The target is a DUF3217 domain-containing protein from Mycoplasmatota: MLNKVIIEGSIISSRWSSTGNGFFVSIRQTRSFGRSVYKDNFTVYANKPLAFELEKYVHEYETITVEGELRTYQDHKTKQWKTAIEIKKILIDGRTKLINDQEKTKEIK

The starting binder is a nanobody (VHH): QVQLVESGGGLVQAGGSLRLSCAASGFTVSDYYMAWYRQAPGKEREWVAAISSPENEAKYADSVKGRFTISRDNAKNTVYLQMNSLKPEDTAVYYCYVLVDGRYWGQGTQVTVSA

Residues are numbered sequentially along each chain, not by an antibody scheme. The site spans a target strand, I11 to W16, the loop after it, and a helix bearing E55, V58 and H59. The binder's Y33 in CDR1 and Y97 in CDR3 meet the helix, S52 and P54 in CDR2 meet target W16, and L99 in CDR3 lies between strand and helix. All structures and effects on binding are computed, and none has been tested experimentally.

## Mutant 1: positions 54, 97 and 103

If P54->I/Y97->Q/R103->D is introduced, the predicted verdict for binding is a large impairment. In the starting design, P54 rests against target W16, Y97 hydrogen-bonds to target H59, and R103 to the backbone of target V58 and Y61. Aspartate cannot donate such bonds, but the mutant has no reliable placement and no single substitution can be blamed.

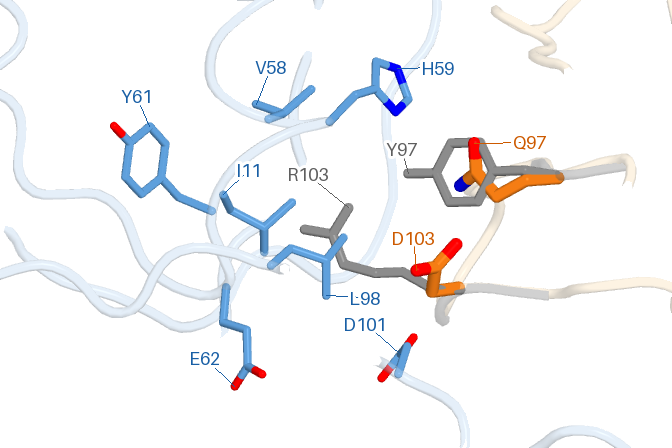
R103->D and Y97->Q, overlaid on the earlier pose near target V58, H59 and Y61, with old side chains gray, new ones orange and target residues blue. Each close-up shows one of several predicted models, with close polar atoms joined by dashes; the text follows the consensus of the predictions, so the two can differ.

## Mutant 2: positions 31, 100 and 104

According to the structural model, D31->W/V100->L/Y104->R greatly increases binding. Where D31 only grazed target R15, W31 lays its broad ring against R15 and S18 and pairs its backbone with target W16. L100 stays marginal, and position 104 makes no lasting contact before or after.

The binder shifts, adding backbone hydrogen bonds from its L99 to target S14 and its D101 to target I12, while P54 reaches target G20. Better pairing along the strand plausibly explains the gain, though no substitution is isolated. All three are carried forward in what is now the current lead.

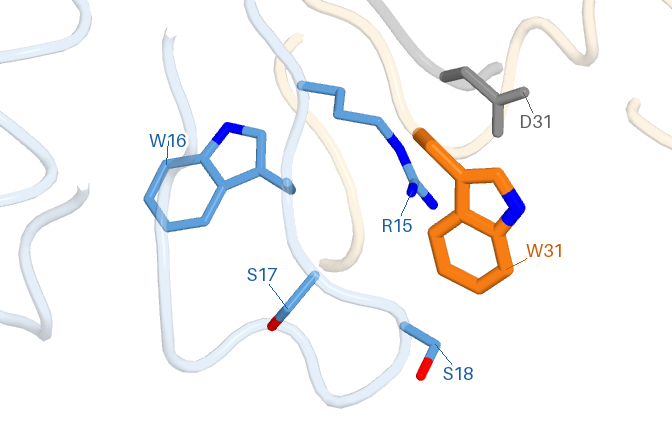
D31->W beside target R15, W16, S17 and S18.

## Mutant 3: position 33

Predicted binding, given Y33->H, drops sharply. Y33 lies against E55 and H59 on the target helix, whereas the histidine mutant finds no dependable pose. The smaller, more polar ring probably covers this surface poorly.

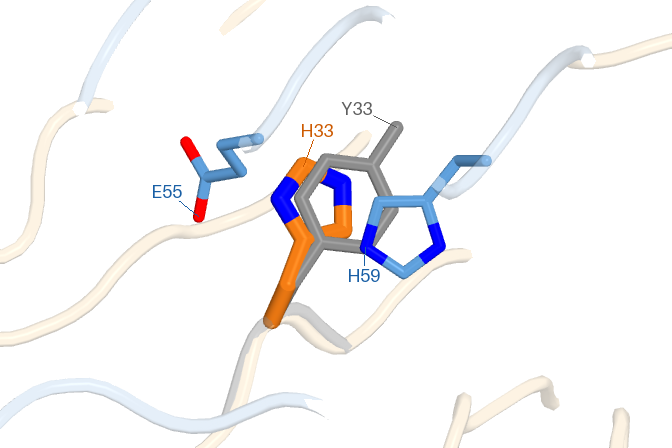
Y33->H, overlaid on the earlier pose beside target E55 and H59.

## Mutant 4: position 52

With S52->H, the expected verdict for binding is a large impairment. Serine hydrogen-bonds to both target W16 and target E55. Histidine keeps the E55 bond and presses against that residue, but loses W16, and the binder's D101 loses its bond to target S13. The ring seems too bulky to bridge strand and helix.

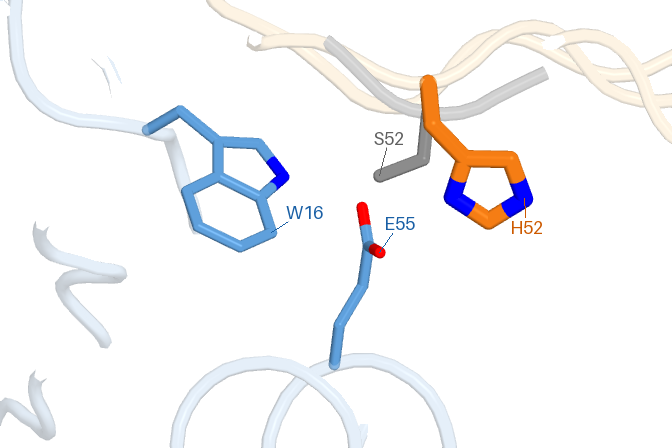
S52->H with target W16 and E55.

## Mutant 5: position 52

In the model, S52->Y greatly decreases binding, and the complex becomes uncertain. Tyrosine retains a hydroxyl but holds it much farther from the backbone, probably beyond the spot where serine links target W16 and E55.

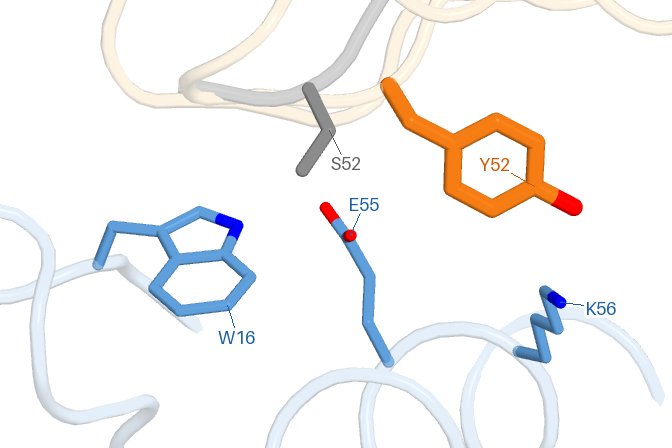
S52->Y with target W16, E55 and K56.

## Mutant 6: positions 31, 52 and 99

Computed binding, given W31->Q/S52->K/L99->H, falls steeply, with no trustworthy pose. The mutant gives up the tryptophan against target R15 and the bridging serine. It also puts a polar ring where L99 nestles among target I11, I12, S13, V58 and H59. Any of these could be responsible.

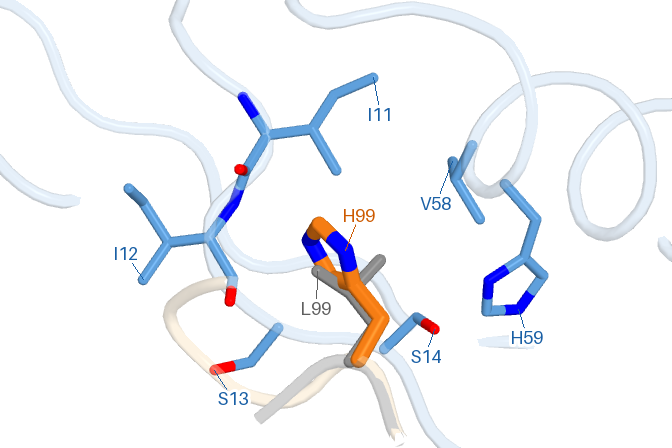
L99->H, overlaid on the earlier pose among target I11 to S14, V58 and H59.

## Mutant 7: positions 32, 97 and 103

If Y32->S/Y97->W/R103->M is introduced, the modeled verdict is a severe loss of binding. In the current lead, Y32 covers target S14 and R15, Y97 bonds to target H59, and R103 adds a salt bridge with target E62 to its bonds to the target backbone. Methionine offers neither charge nor donors, but the mutant's placement is too uncertain to apportion the loss.

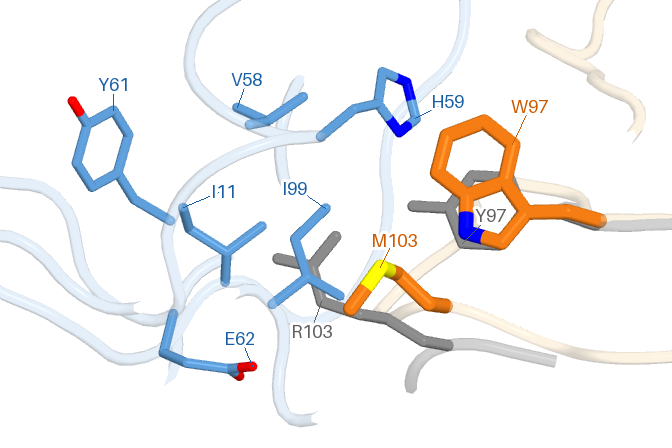
R103->M and Y97->W, overlaid on the earlier pose near target V58, H59, Y61 and E62.

## Mutant 8: positions 32, 55 and 101

According to the model, Y32->R/E55->D/D101->N leaves binding about the same. R32 still lies along target R15 and hydrogen-bonds to the backbone of target S14. Shortening the binder's E55 removes its salt bridge with target K48, while N101 preserves the backbone bonds to target I12 and S13. The salt bridge appears dispensable, although gains and losses could be cancelling. The current lead is unchanged.

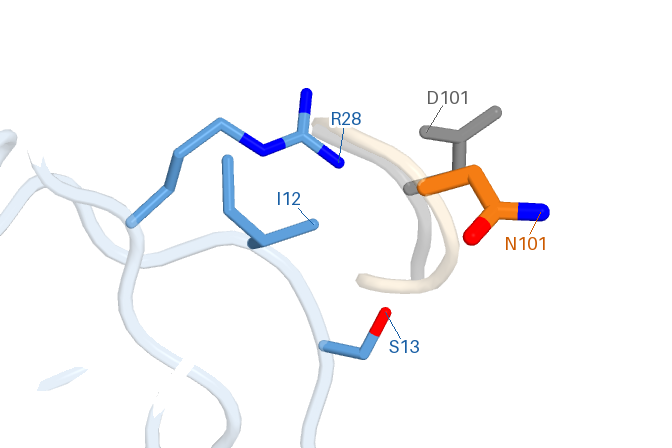
D101->N near target I12, S13 and R28.

## Mutant 9: positions 52, 54 and 99

Predicted binding, given S52->N/P54->V/L99->F, drops heavily, and no convincing complex forms. Asparagine enlarges the bridging serine, valine replaces the rigid proline against target W16 and G20, and phenylalanine may overfill the space between target I11 and V58. Their effects cannot be separated here.

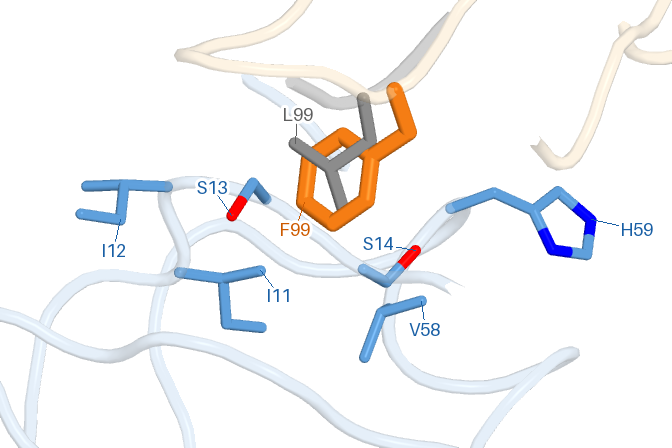
L99->F among target I11 to S14, V58 and H59.

## Mutant 10: position 101

If D101->E is introduced, the predicted verdict for binding is essentially no change. Glutamate keeps the same bonds to target I12 and S13. These use the binder's backbone, which probably explains why aspartate, asparagine and glutamate all fit. The current lead retains D101.

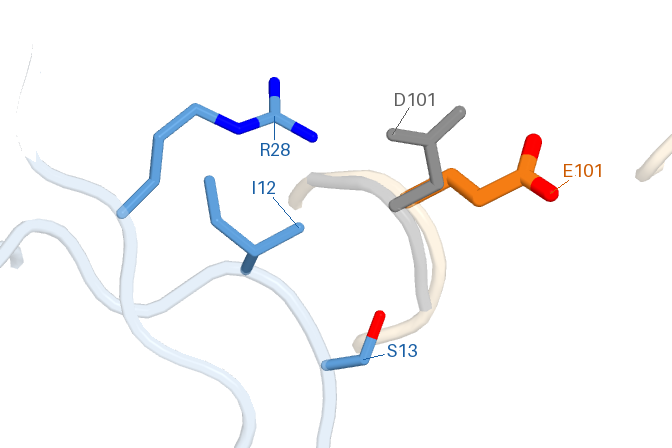
D101->E near target I12, S13 and R28.

## Mutant 11: positions 97, 99 and 102

The model predicts that Y97->R/L99->E/G102->P greatly decreases binding, leaving the pose unresolved. Charges replace the tyrosine on target H59 and the leucine in its largely hydrophobic niche. Proline also lacks an amide hydrogen and restricts the backbone where G102 pairs with target I12. Each is a plausible cause.

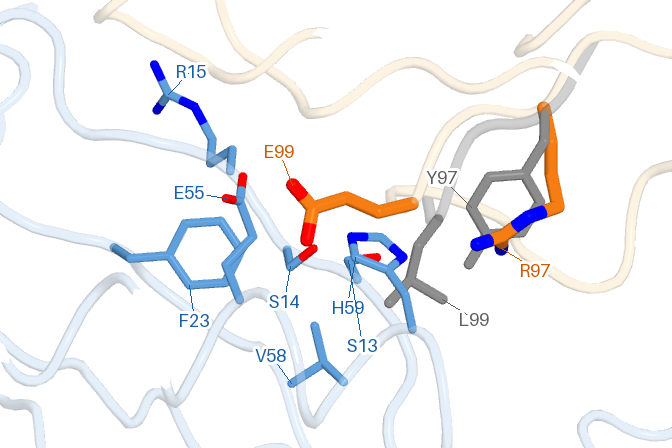
L99->E and Y97->R, overlaid on the earlier pose near target S13, S14, V58 and H59.

## Mutant 12: position 99

Expected binding, given L99->I, drops sharply, and the binder has no reliable placement. Leucine fits between the target's strand and helix while pairing its backbone with target S14. Isoleucine is the same size and similarly hydrophobic but branches nearer the backbone, so shape appears to matter here.

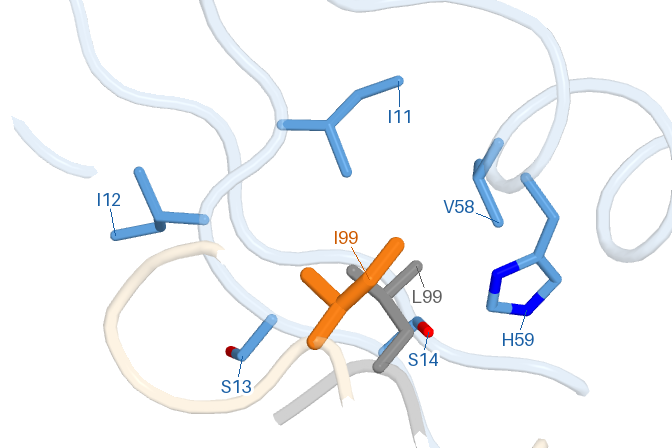
L99->I among target I11 to S14, V58 and H59.

## Mutant 13: positions 32, 33 and 52

With Y32->I/Y33->F/S52->D, the computed verdict for binding is a large impairment, without a credible pose. The ring over target S14 and R15 goes, and the ring against the helix loses its hydroxyl. Aspartate brings a negative charge next to target E55, a likely repulsion, so this mutant says little about I32 or F33 alone.

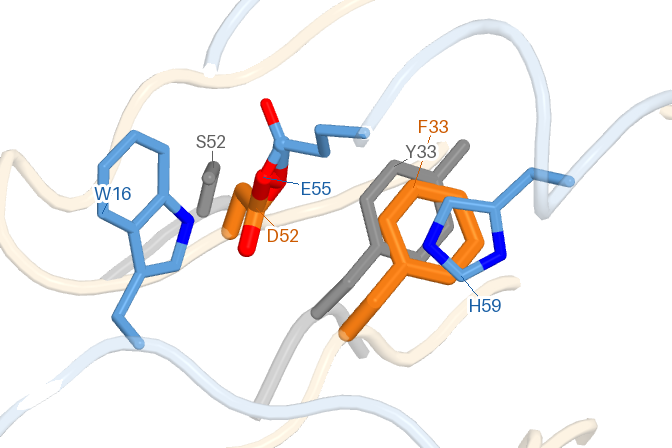
S52->D and Y33->F with target W16, E55 and H59.

## Mutant 14: position 53

According to the structural model, S53->Y increases binding. Serine touched target W16 and bonded to it through the backbone. Tyrosine trades that bond for one to the backbone of target S18 and spreads across W16, S18 and G20. The binder's P54 moves from target G20 to F52, and its E55 loses the salt bridge with target K48. Wider coverage of the loop seems to outweigh these losses, and this mutant becomes the current lead.

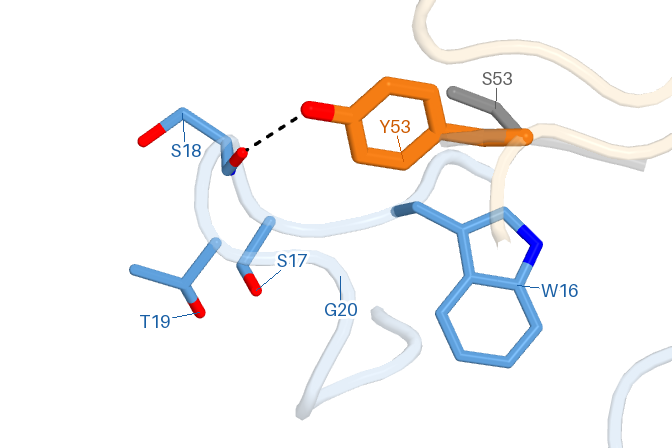
S53->Y beside target W16 to G20.

## Mutant 15: position 52

Modeled binding, given S52->N, falls steeply, and the pose becomes doubtful. Asparagine can hydrogen-bond, yet even this modest enlargement is not tolerated. Together with histidine and tyrosine, it suggests that only a very small side chain fits between target W16 and E55.

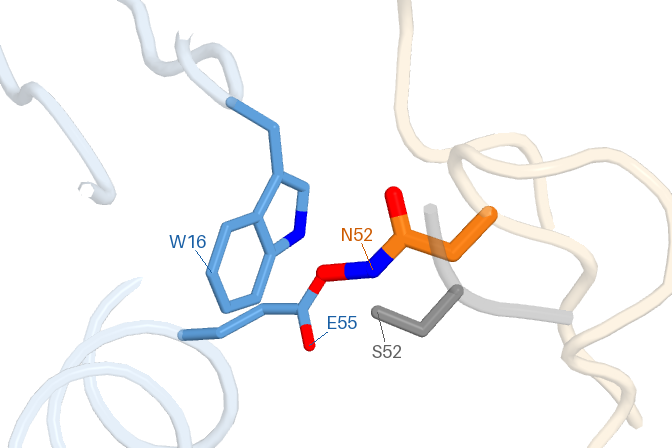
S52->N with target W16 and E55.

## Mutant 16: position 33

If Y33->V is introduced, the predicted verdict for binding is a large impairment. Valine still touches target E55 and H59, but the binder shifts: P54 loses target K48 and F52, and L99 loses target I11. A short side chain may reach the helix only by displacing other contacts.

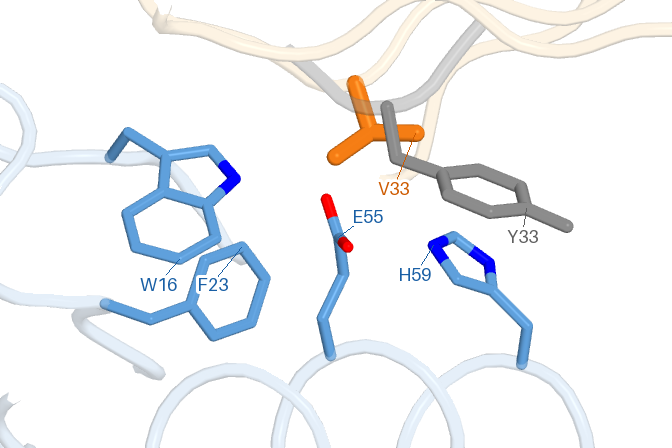
Y33->V with target W16, F23, E55 and H59.

## Mutant 17: position 33

In the model, Y33->L leaves binding roughly unaffected. Leucine also meets target E55 and H59 and the pose again shifts, but P54 gives up only target K48. Set beside valine and histidine, this suggests that reach and nonpolar surface matter more than aromaticity. The current lead keeps Y33.

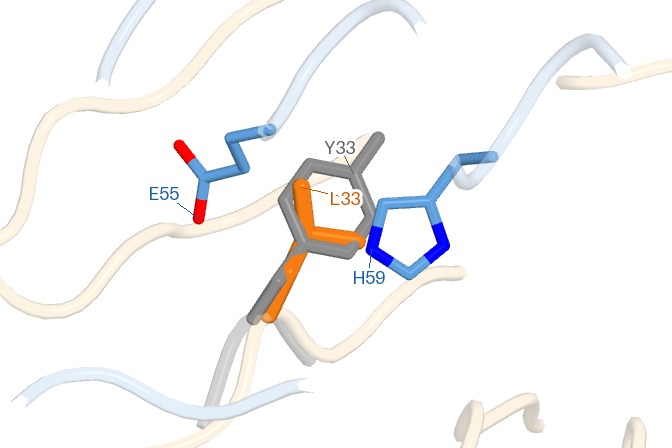
Y33->L against target E55 and H59.

## Mutant 18: positions 32, 33 and 53

Predicted binding, given Y32->Q/Y33->N/Y53->N, drops heavily, with no settled pose. Small polar amides replace the tyrosines covering the target's strand at R15, helix at H59 and loop at S18. Lost packing surface is the likely cause, though each position's share is unknown.

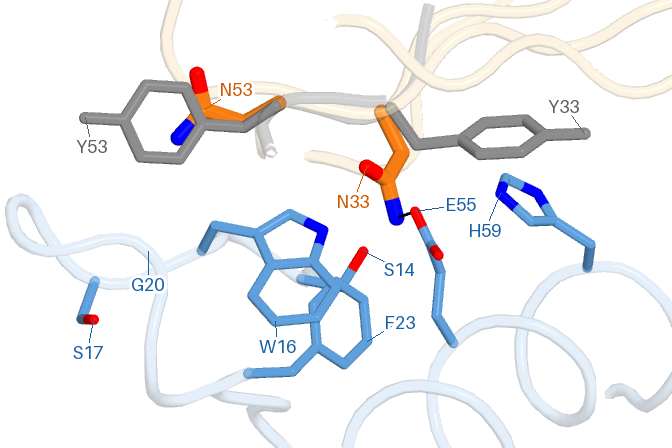
Y33->N and Y53->N with target W16, S17, G20, E55 and H59.

## Mutant 19: positions 54, 103 and 104

With P54->Y/R103->W/R104->W, the expected verdict for binding is a severe loss, and the model cannot place the binder with confidence. Large rings replace the compact proline among target W16, K48 and F52 and the arginine bonded to the backbone of target V58 and Y61. Crowding or lost hydrogen bonds could be responsible, while R104 had no stable contact to lose.

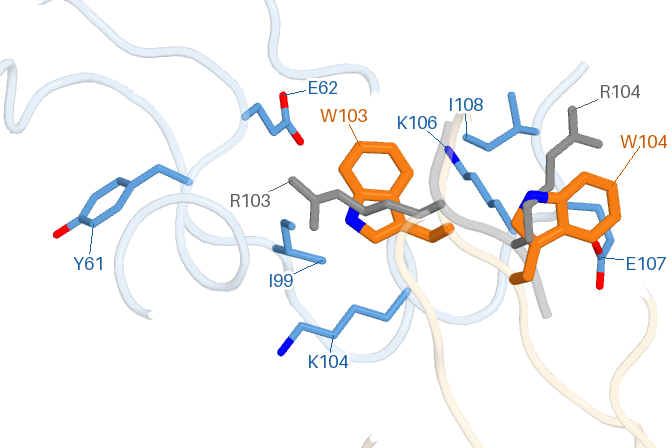
R103->W and R104->W, with target Y61, E62 and K104 among the residues drawn.

## The resulting design

The best design is mutant 14, which carries D31->W/S53->Y/V100->L/Y104->R. It has a confidently modeled interface and is predicted to bind far better than the starting nanobody.

Its sequence is: QVQLVESGGGLVQAGGSLRLSCAASGFTVSWYYMAWYRQAPGKEREWVAAISYPENEAKYADSVKGRFTISRDNAKNTVYLQMNSLKPEDTAVYYCYVLLDGRRWGQGTQVTVSA

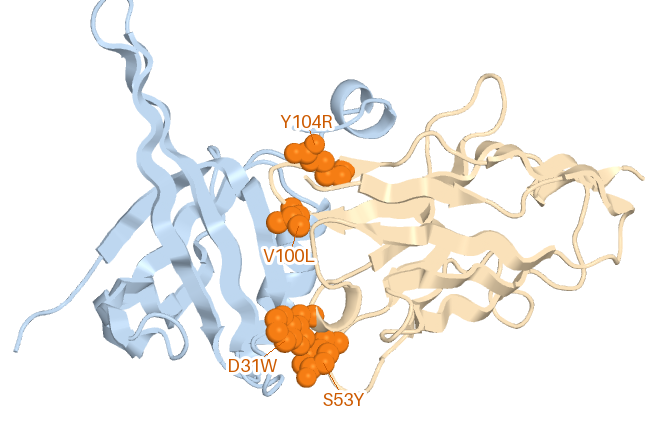
The whole final complex, with the target pale blue, the binder pale orange and side chains that differ from the start as orange spheres.

## What the predictions favor

The predictions favor a binder that pairs its backbone with the target strand, through binder positions 31, 99, 101 and 102, while gripping the neighboring helix. Broad aromatic side chains suit the target's R15 to G20 stretch: tyrosine at binder position 53 helps on its own, and tryptophan at 31 belongs to the largest predicted gain.

Between strand and helix, the binder needs a close fit: serine at 52 to bridge target W16 and E55, leucine at 99, and tyrosine or leucine at 33. P54, Y97 and R103 are sensible to keep, although they were changed only in combinations. Binder position 101 accepts similar polar residues, and R32 and D55 are tolerated alongside N101.

The substitutions to avoid are larger side chains at 52, short or more polar ones at 33, and even the seemingly conservative isoleucine at 99.